Designing a nanobody against a Rhodomicrobium response regulator receiver

The target, a response regulator receiver from Rhodomicrobium: MRASLPTEPASERDDLKAENPIEGVRVFFVEDEVLVAMLMEDFLEELGCVVAASAHRVGAALQKIEQVKFDVAVLDINVAGETVTPVAEELERRSIPFIFASGYCGNVLDDRFAGRPLLIKPFGQADLAAALLKALAKPAE

The starting nanobody, numbered sequentially along its chain: QVQLQESGGGLVQAGGSLRLSCAASGNTYNILVFGWYRQAPGKEREFVAAIIGDYRTKYADSVKGRFTISRDNAKNTVYLQMNSLKPEDTAVYYCASELPRYWGQGTQVTVSS

Predicted structure:
Amino acid sequence: MRASLPTEPASERDDLKAENPIEGVRVFFVEDEVLVAMLMEDFLEELGCVVAASAHRVGAALQKIEQVKFDVAVLDINVAGETVTPVAEELERRSIPFIFASGYCGNVLDDRFAGRPLLIKPFGQADLAAALLKALAKPAE
Amino acid sequence: QVQLQESGGGLVQAGGSLRLSCAASGNTYNILVFGWYRQAPGKEREFVAAIIGDYRTKYADSVKGRFTISRDNAKNTVYLQMNSLKPEDTAVYYCASELPRYWGQGTQVTVSS
């Protein structure tokens, strides 16, 4: 029995355990608004992710990246009036995958980040999961 | 395109209770999170409480155990039950949602000592 077709019991069990490929993924996110951050936390928990940390300012985010281990990040493009670019640059240097979230369609991203997944607010739980999986499948750099 | 209207504020003695209401109208089908903020004279607006759907809540440390947020989806109304009120709870209370800039007009709560 194969993984795509049941060929062996062990392969089937591995496929079944991969049924939720985002289970246990440690997520860091940057969001300055409390209600939006709370919603993000709820979505991630319902997807089976672990909220590793969050930050509401660019400076705090840079400190958290040094202190906390995580697998992927979600970056709000507009964080309390600051661009999130320094955080994105640091994640690139560390080869940590990330996605963007925005209330603005496409007009604030540096072209260098054009290949990263982008979520336009408001987005649903399924959209978040798909973007995270896309980022995890194509590591930064 | 969402309007929020607070009500239920007033003058109350320390140790008393008030229940604030936030009526939401307009296109509310995508609003998952409601919250309450407050602003005392001369201070910055601060977070008080939030509710996701009907079940998950978060509170500022200063109000935990005294305030309860709840939601009636049939009426599109969010409530803040405020018990054991203290003079430092005196503020204008604002309802908000997770969508940008959907603040209500505010309702004054004054707690006399």
């Amino acid at each position: 029995m194969r993984a795509s077709l049941p060929t062996e019991p062990a392969s089937e069990r591995d496929d079944l355990k991969a049924e939720n490929p985002i289970e246990g993924v440690r997520v860091f996110f940057v969001e300055d608004e409390v209600l939006v951050a709370m919603l993000m936390e709820d979505f991630l928990e319902e997807l089976g992710c672990v909220v590793a940390a969050s930050a509401h300012r660019v400076g705090a985010a840079l400190q958290k990246i040094e202190q906390v281990k995580f697998d992927v990040a979600v970056l709000d493009i507009n964080v309390a009036g600051e661009t999130v670019t320094p955080v994105a640059e640091e994640l690139e240097r560390r080869s940590i995958p990330f996605i963007f979230a925005s209330g603005y369609c496409g007009n604030v991203l540096d072209d260098r980040f054009a290949g990263r997944p982008l979520l336009i607010k408001p987005f649903g739980q399924a959209d978040l999961a798909a973007a995270l999986l896309k980022a995890l499948a194509k590591p930064a750099e | 395109q969402v309007q929020l209207q607070e009500s239920g504020g007033g003058l109350v003695q320390a140790g008393g209770s008030l229940r604030l209401s936030c009526a939401a109208s307009g296109n509310t089908y995508n609003i998952l999170v409601f919250g309450w903020y407050r602003q005392a004279p001369g201070k910055e607006r601060e977070f008080v409480a939030a509710i996701i759907g009907d079940y998950r809540t978060k509170y500022a440390d200063s109000v935990k155990g005294r305030f309860t947020i709840s939601r009636d989806n049939a009426k599109n109304t969010v409530y803040l039950q405020m018990n054991s009120l203290k003079p430092e709870d005196t503020a204008v209370y604002y309802c908000a949602s997770e969508l940008p800039r959907y603040w209500g007009q505010g309702t004054q709560v004054t707690v006399s000592s």

All structures and changes in binding described here are computed predictions, and none comes from a measurement.

1. What does A50->V do in the binder's CDR2? Predicted binding is much weaker. A50 rests against the target's M38, and with valine the model finds no reliable way to dock the binder. A branched side chain probably needs more room than this spot offers, so alanine stays.

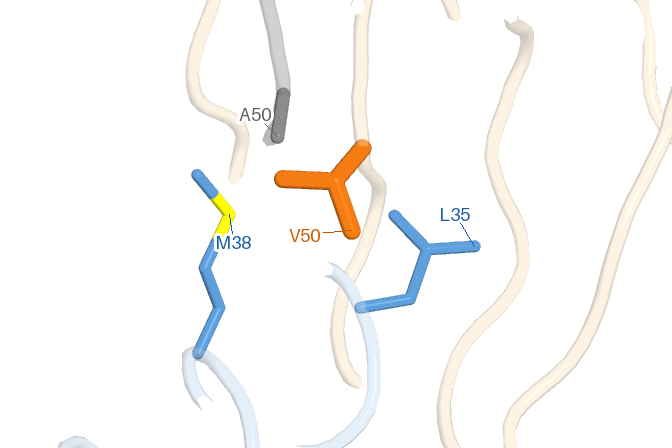
A50->V near target L35 and M38, with the old side chain gray, the new one orange and target residues blue. Only one of the repeated predictions is pictured each time, with dashes for its possible hydrogen bonds; some don't hold up in repeat predictions, and the text doesn't count them.

2. How does E98->Y fare in CDR3? It comes out far behind in the prediction and is dropped. The binder's glutamate lies against target L39, whereas the tyrosine variant has no dependable bound arrangement. The ring may be too bulky here.

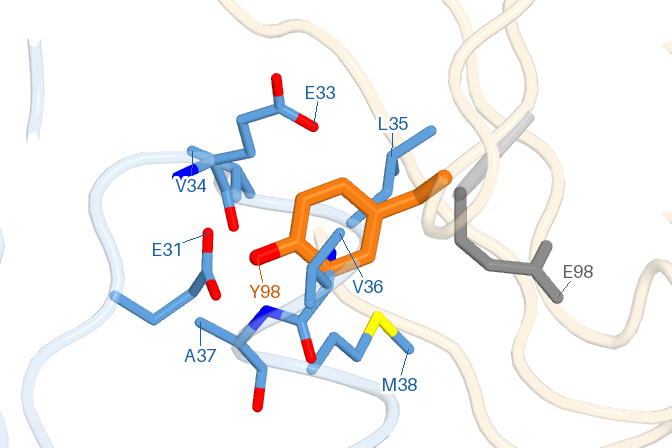
E98->Y laid onto the earlier pose, with target E31 and E33 through M38.

3. What follows from Y55->G in CDR2? The variant is expected to be a weaker binder. Y55 hydrogen bonds to target D42 and E46, which glycine cannot reach. The binder's R101 gains a salt bridge to target E33, apparently too little to compensate, and tyrosine is retained.

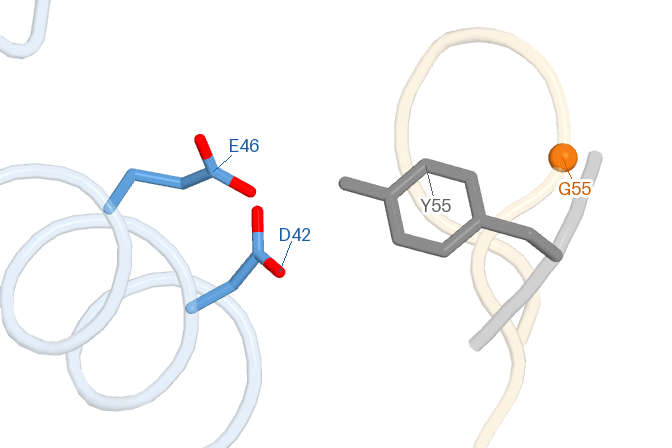
Y55->G with target D42 and E46.

4. And R56->H, next along the loop? The predicted effect is strongly negative. The binder's R56 forms salt bridges with target E41, D42 and E45, and with histidine the complex becomes uncertain. Shorter and mostly uncharged, histidine is likely a poor partner for this acidic patch.

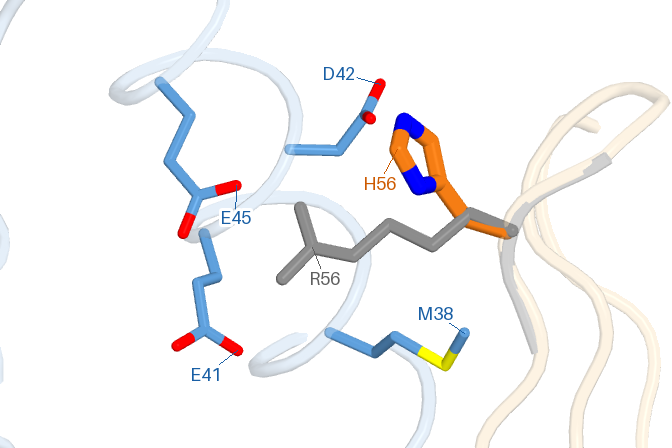
R56->H laid onto the earlier pose, with target M38, E41, D42 and E45.

5. Does I51->R, also in CDR2, change anything? Predicted binding is about the same. Neither side chain keeps up a contact with the target, which suggests that added charge does little unless it reaches a partner. The starting design remains the current lead.

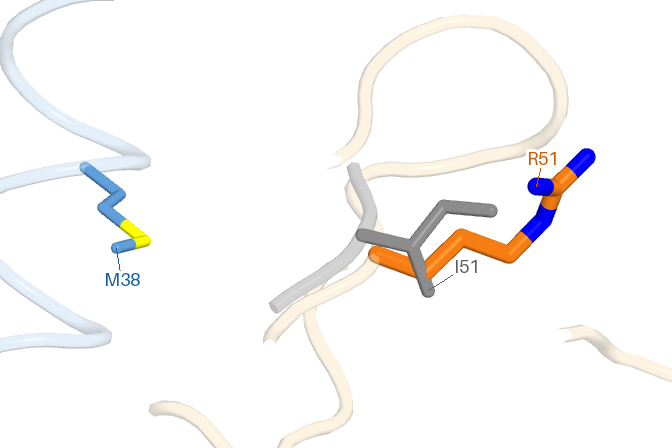
I51->R with target M38.

6. What happens with R56->L? The design is far less likely to bind, by the model, and is set aside. Leucine cannot replace the salt bridges to target E41, D42 and E45, and no convincing complex emerges. As with histidine, the lost positive charge is a plausible cause.

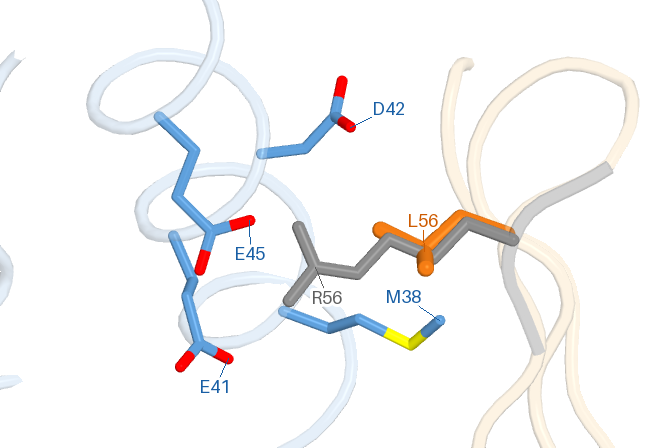
R56->L laid onto the earlier pose, with target M38, E41, D42 and E45.

7. How does L32->R fare in CDR1? It comes out ahead in the prediction and becomes the current lead. Leucine lies against target L39 and F43. Arginine keeps those contacts and adds salt bridges to target D42 and E46. Its long carbon stem seems to do the leucine's job while its charged tip reaches the neighboring acids.

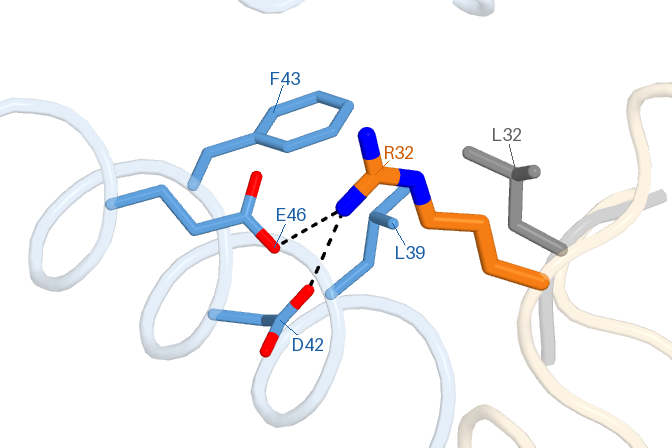
L32->R with target L39, D42, F43 and E46.

8. What does K58->R do in CDR2? The predicted effect is neutral, so lysine stays. K58 leans on target V34 and M38. Arginine keeps M38, gives up V34 and forms a salt bridge with target E41, so a new ion pair does not guarantee a gain.

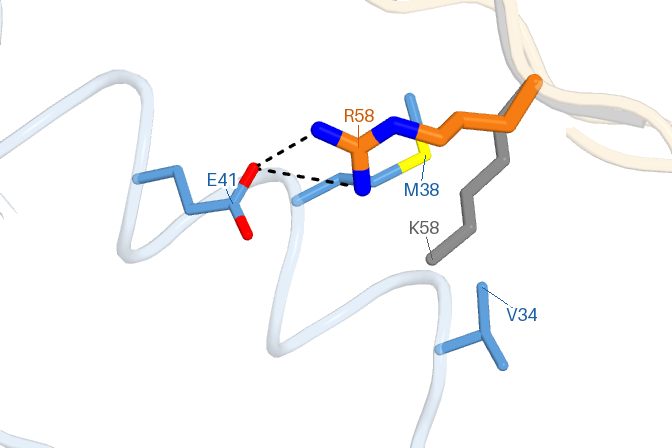
K58->R with target V34, M38 and E41.

9. What about reversing that charge with K58->E? Predicted binding is again essentially unchanged, and the current lead stands. Glutamate loses target V34 but still touches M38. Since lysine, arginine and glutamate all share that contact, the side chain's stem probably matters more here than its charge.

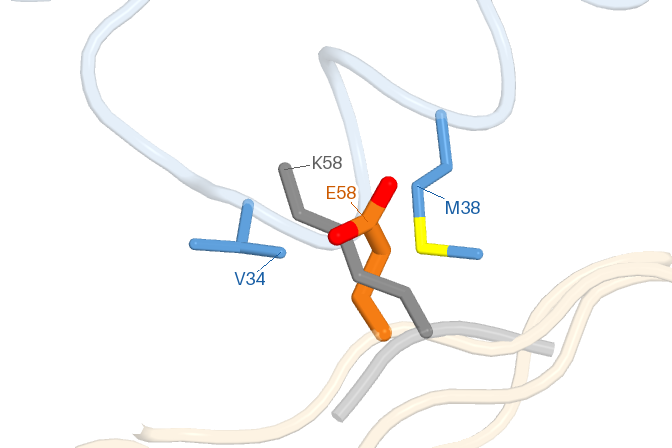
K58->E with target V34 and M38.

10. How does R56->Y compare with the current lead? It is expected to be a much weaker binder and is discarded. The binder's R56 now pairs with target D42 and E45, and with tyrosine the model cannot settle on a binding mode. Histidine, leucine and tyrosine all lack arginine's long, positively charged arm, which this site appears to need.

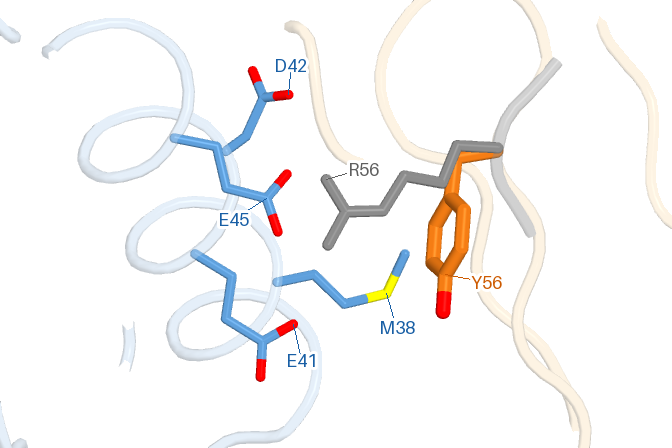
R56->Y laid onto the earlier pose, with target M38, E41, D42 and E45.

11. What comes of E98->L in CDR3? Predicted binding is far weaker, so glutamate stays. Leucine adds target L35 and V36 to the existing L39 contact. Elsewhere the binder's R56 picks up target M38 and its L99 picks up target L39, while its R32 loses target F43. These mostly added contacts do not explain so large a drop.

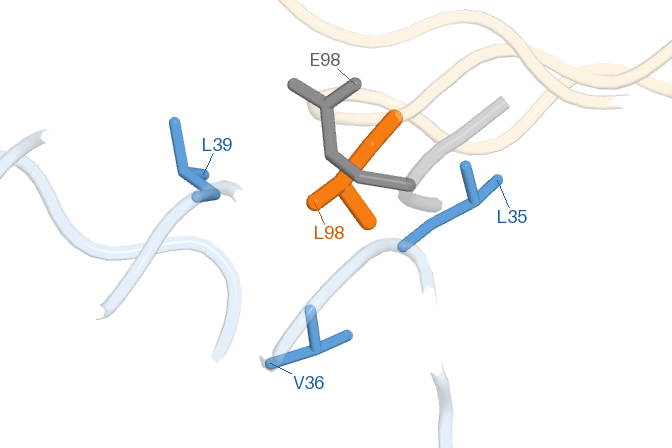
E98->L with target L35, V36 and L39.

12. And L99->F, one position along? The predicted effect is positive, and this variant becomes the current lead. Leucine reaches only target P122, while phenylalanine nestles among target V36, L39, K121, P122 and F123. The larger ring likely fills a mostly nonpolar hollow between helix and loop. The binder's V33 and E98 both lose target L39, and E98 gains target V36.

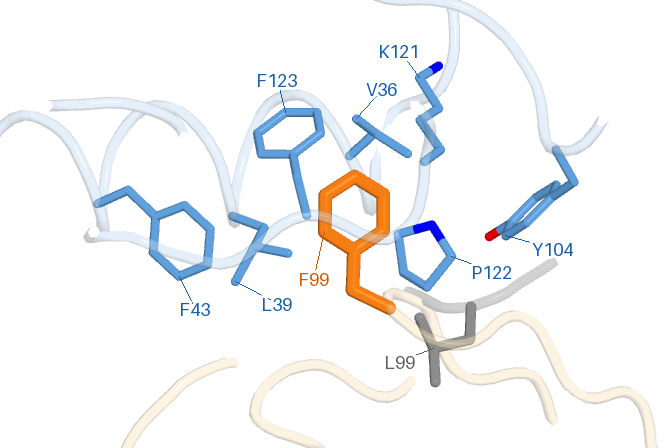
L99->F, the old binder laid onto the new pose, with target V36, L39, F43, Y104 and K121 through F123.

13. What does R32->N do in CDR1? It falls far behind in the prediction, and arginine is kept. Asparagine only grazes target F43, losing L39 and the salt bridges to D42 and E46. It seems to offer neither the nonpolar surface that leucine and arginine share nor arginine's charge.

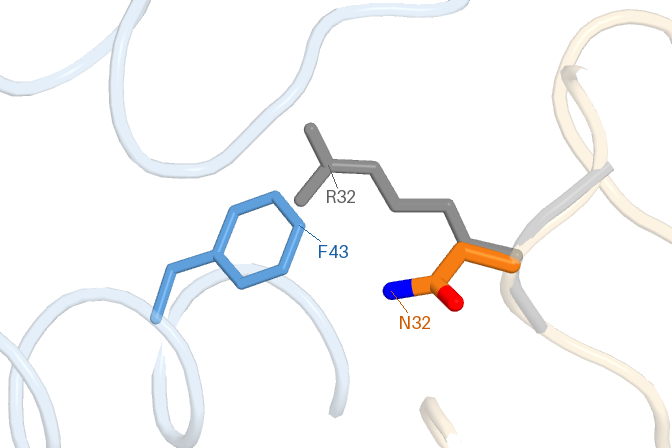
R32->N, the old binder laid onto the new pose, with target F43.

14. How does F99->Y fare in CDR3? The design is less likely to bind, by the model, so phenylalanine stays. Tyrosine still meets target V36, L39, P122 and F123 but loses K121, while the binder's V33 regains target L39. The added hydroxyl may sit poorly in these largely nonpolar surroundings.

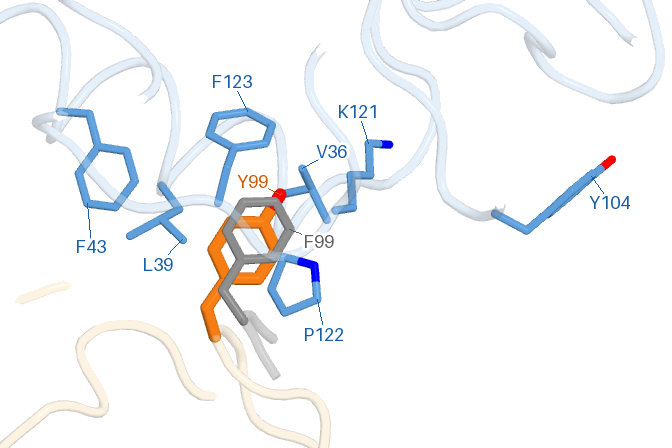
F99->Y with target V36, L39, F43, Y104 and K121 through F123.

15. What about F34->Y in CDR1? It comes out level in the prediction and is not carried forward. Either ring only brushes target L35, so the hydroxyl presumably has little chance to affect the interface.

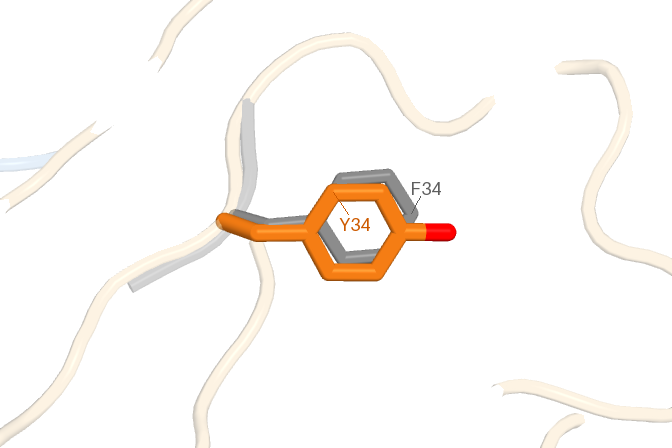
F34->Y, with no target residue close enough to be drawn.

16. What happens with E98->N in CDR3? Predicted binding is stronger, making this the current lead. Glutamate by now touches target L35 and V36 and hydrogen bonds to Y104, and asparagine trades all that for contact with L39. The binder's R32 gains a hydrogen bond to target Q125, its V33 meets target M38 and its Y37 meets target E33, while its I52 loses target L39. A small, neutral, polar residue may let the surrounding interface settle, as the bulkier, more hydrophobic tyrosine and leucine apparently do not, though those are tested on earlier designs.

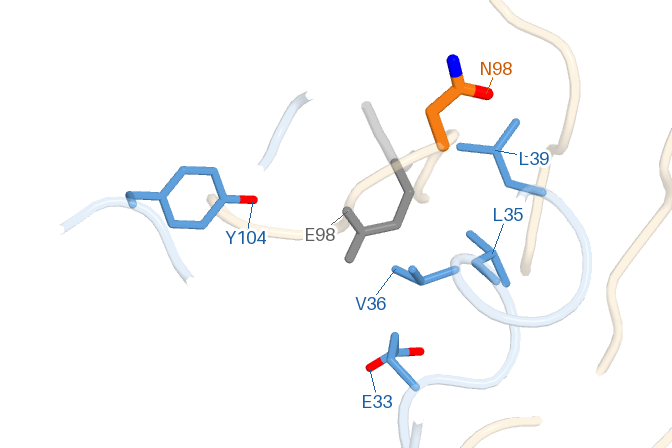
E98->N with target E33, L35, V36, L39 and Y104.

17. How does F34->M fare in CDR1? The predicted effect is negative, and phenylalanine is retained. Methionine skims target L35 just as the ring does, and the binder's A50 gains contact with L35, so the contacts do not account for the loss. Because tyrosine is tolerated, an aromatic ring may help support the binder's own structure.

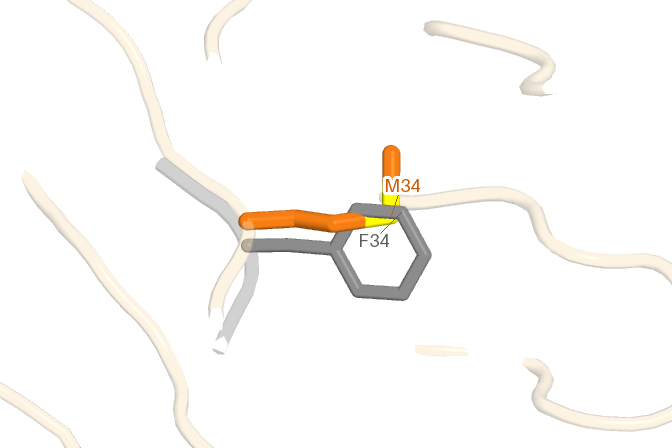
F34->M, with no target residue close enough to be drawn.

18. What does G35->L do at the end of CDR1? The variant is expected to be a much weaker binder and is dropped. The binder's glycine makes only glancing contact with target L35, and with leucine in its place no trustworthy complex is predicted. The absence of a side chain probably leaves room that the target needs.

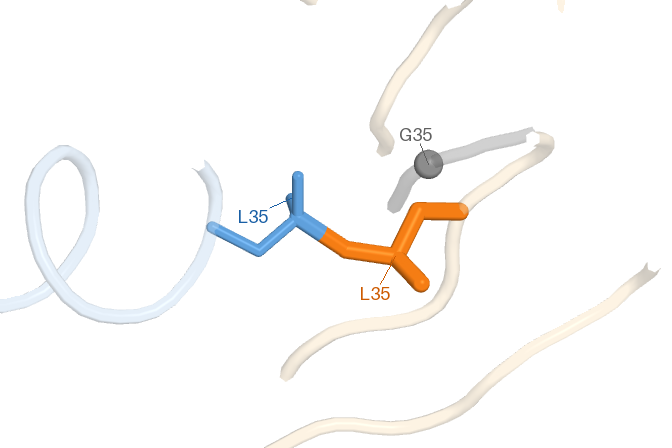
Binder mutation G35->L with target L35.

The best design overall, from step 16, carries L32->R/E98->N/L99->F. Its interface is modelled with confidence, and its predicted binding is far stronger than that of the start.

Its sequence: QVQLQESGGGLVQAGGSLRLSCAASGNTYNIRVFGWYRQAPGKEREFVAAIIGDYRTKYADSVKGRFTISRDNAKNTVYLQMNSLKPEDTAVYYCASNFPRYWGQGTQVTVSS

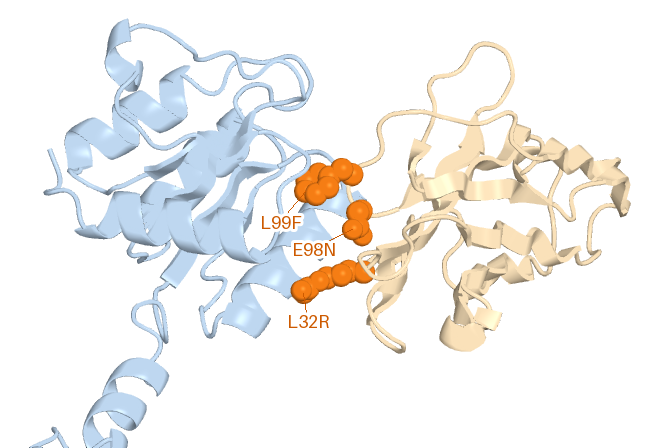
The whole final complex, with the target pale blue, the binder pale orange and the side chains that differ from the start as orange spheres.

The predictions favor a binder that covers the target's nonpolar helical face, V34, L35, V36, M38, L39 and F43, and pairs positive charge with the acids beside it. On the binder, that means R32, lying along target L39 and F43 while reaching D42 and E46, and R56, which pairs with target E45 in the final model. The binder's F99 suits the hollow by target P122 and F123 better than leucine or tyrosine, and position 98 does best with small, neutral asparagine. Binder residues V33, Y37, F47 and I52 complete the cover, though they are never varied.

The predictions also favor keeping the binder's G35 and A50 small, position 34 aromatic and position 55 as tyrosine rather than glycine, although Y55 is not among the final contacts. Binder positions 51 and 58 tolerate the charge changes tried without benefit. The mutations to avoid are those that remove arginine from 56, put a short polar residue at 32, or add hydrophobic bulk at 35, 50 or 98.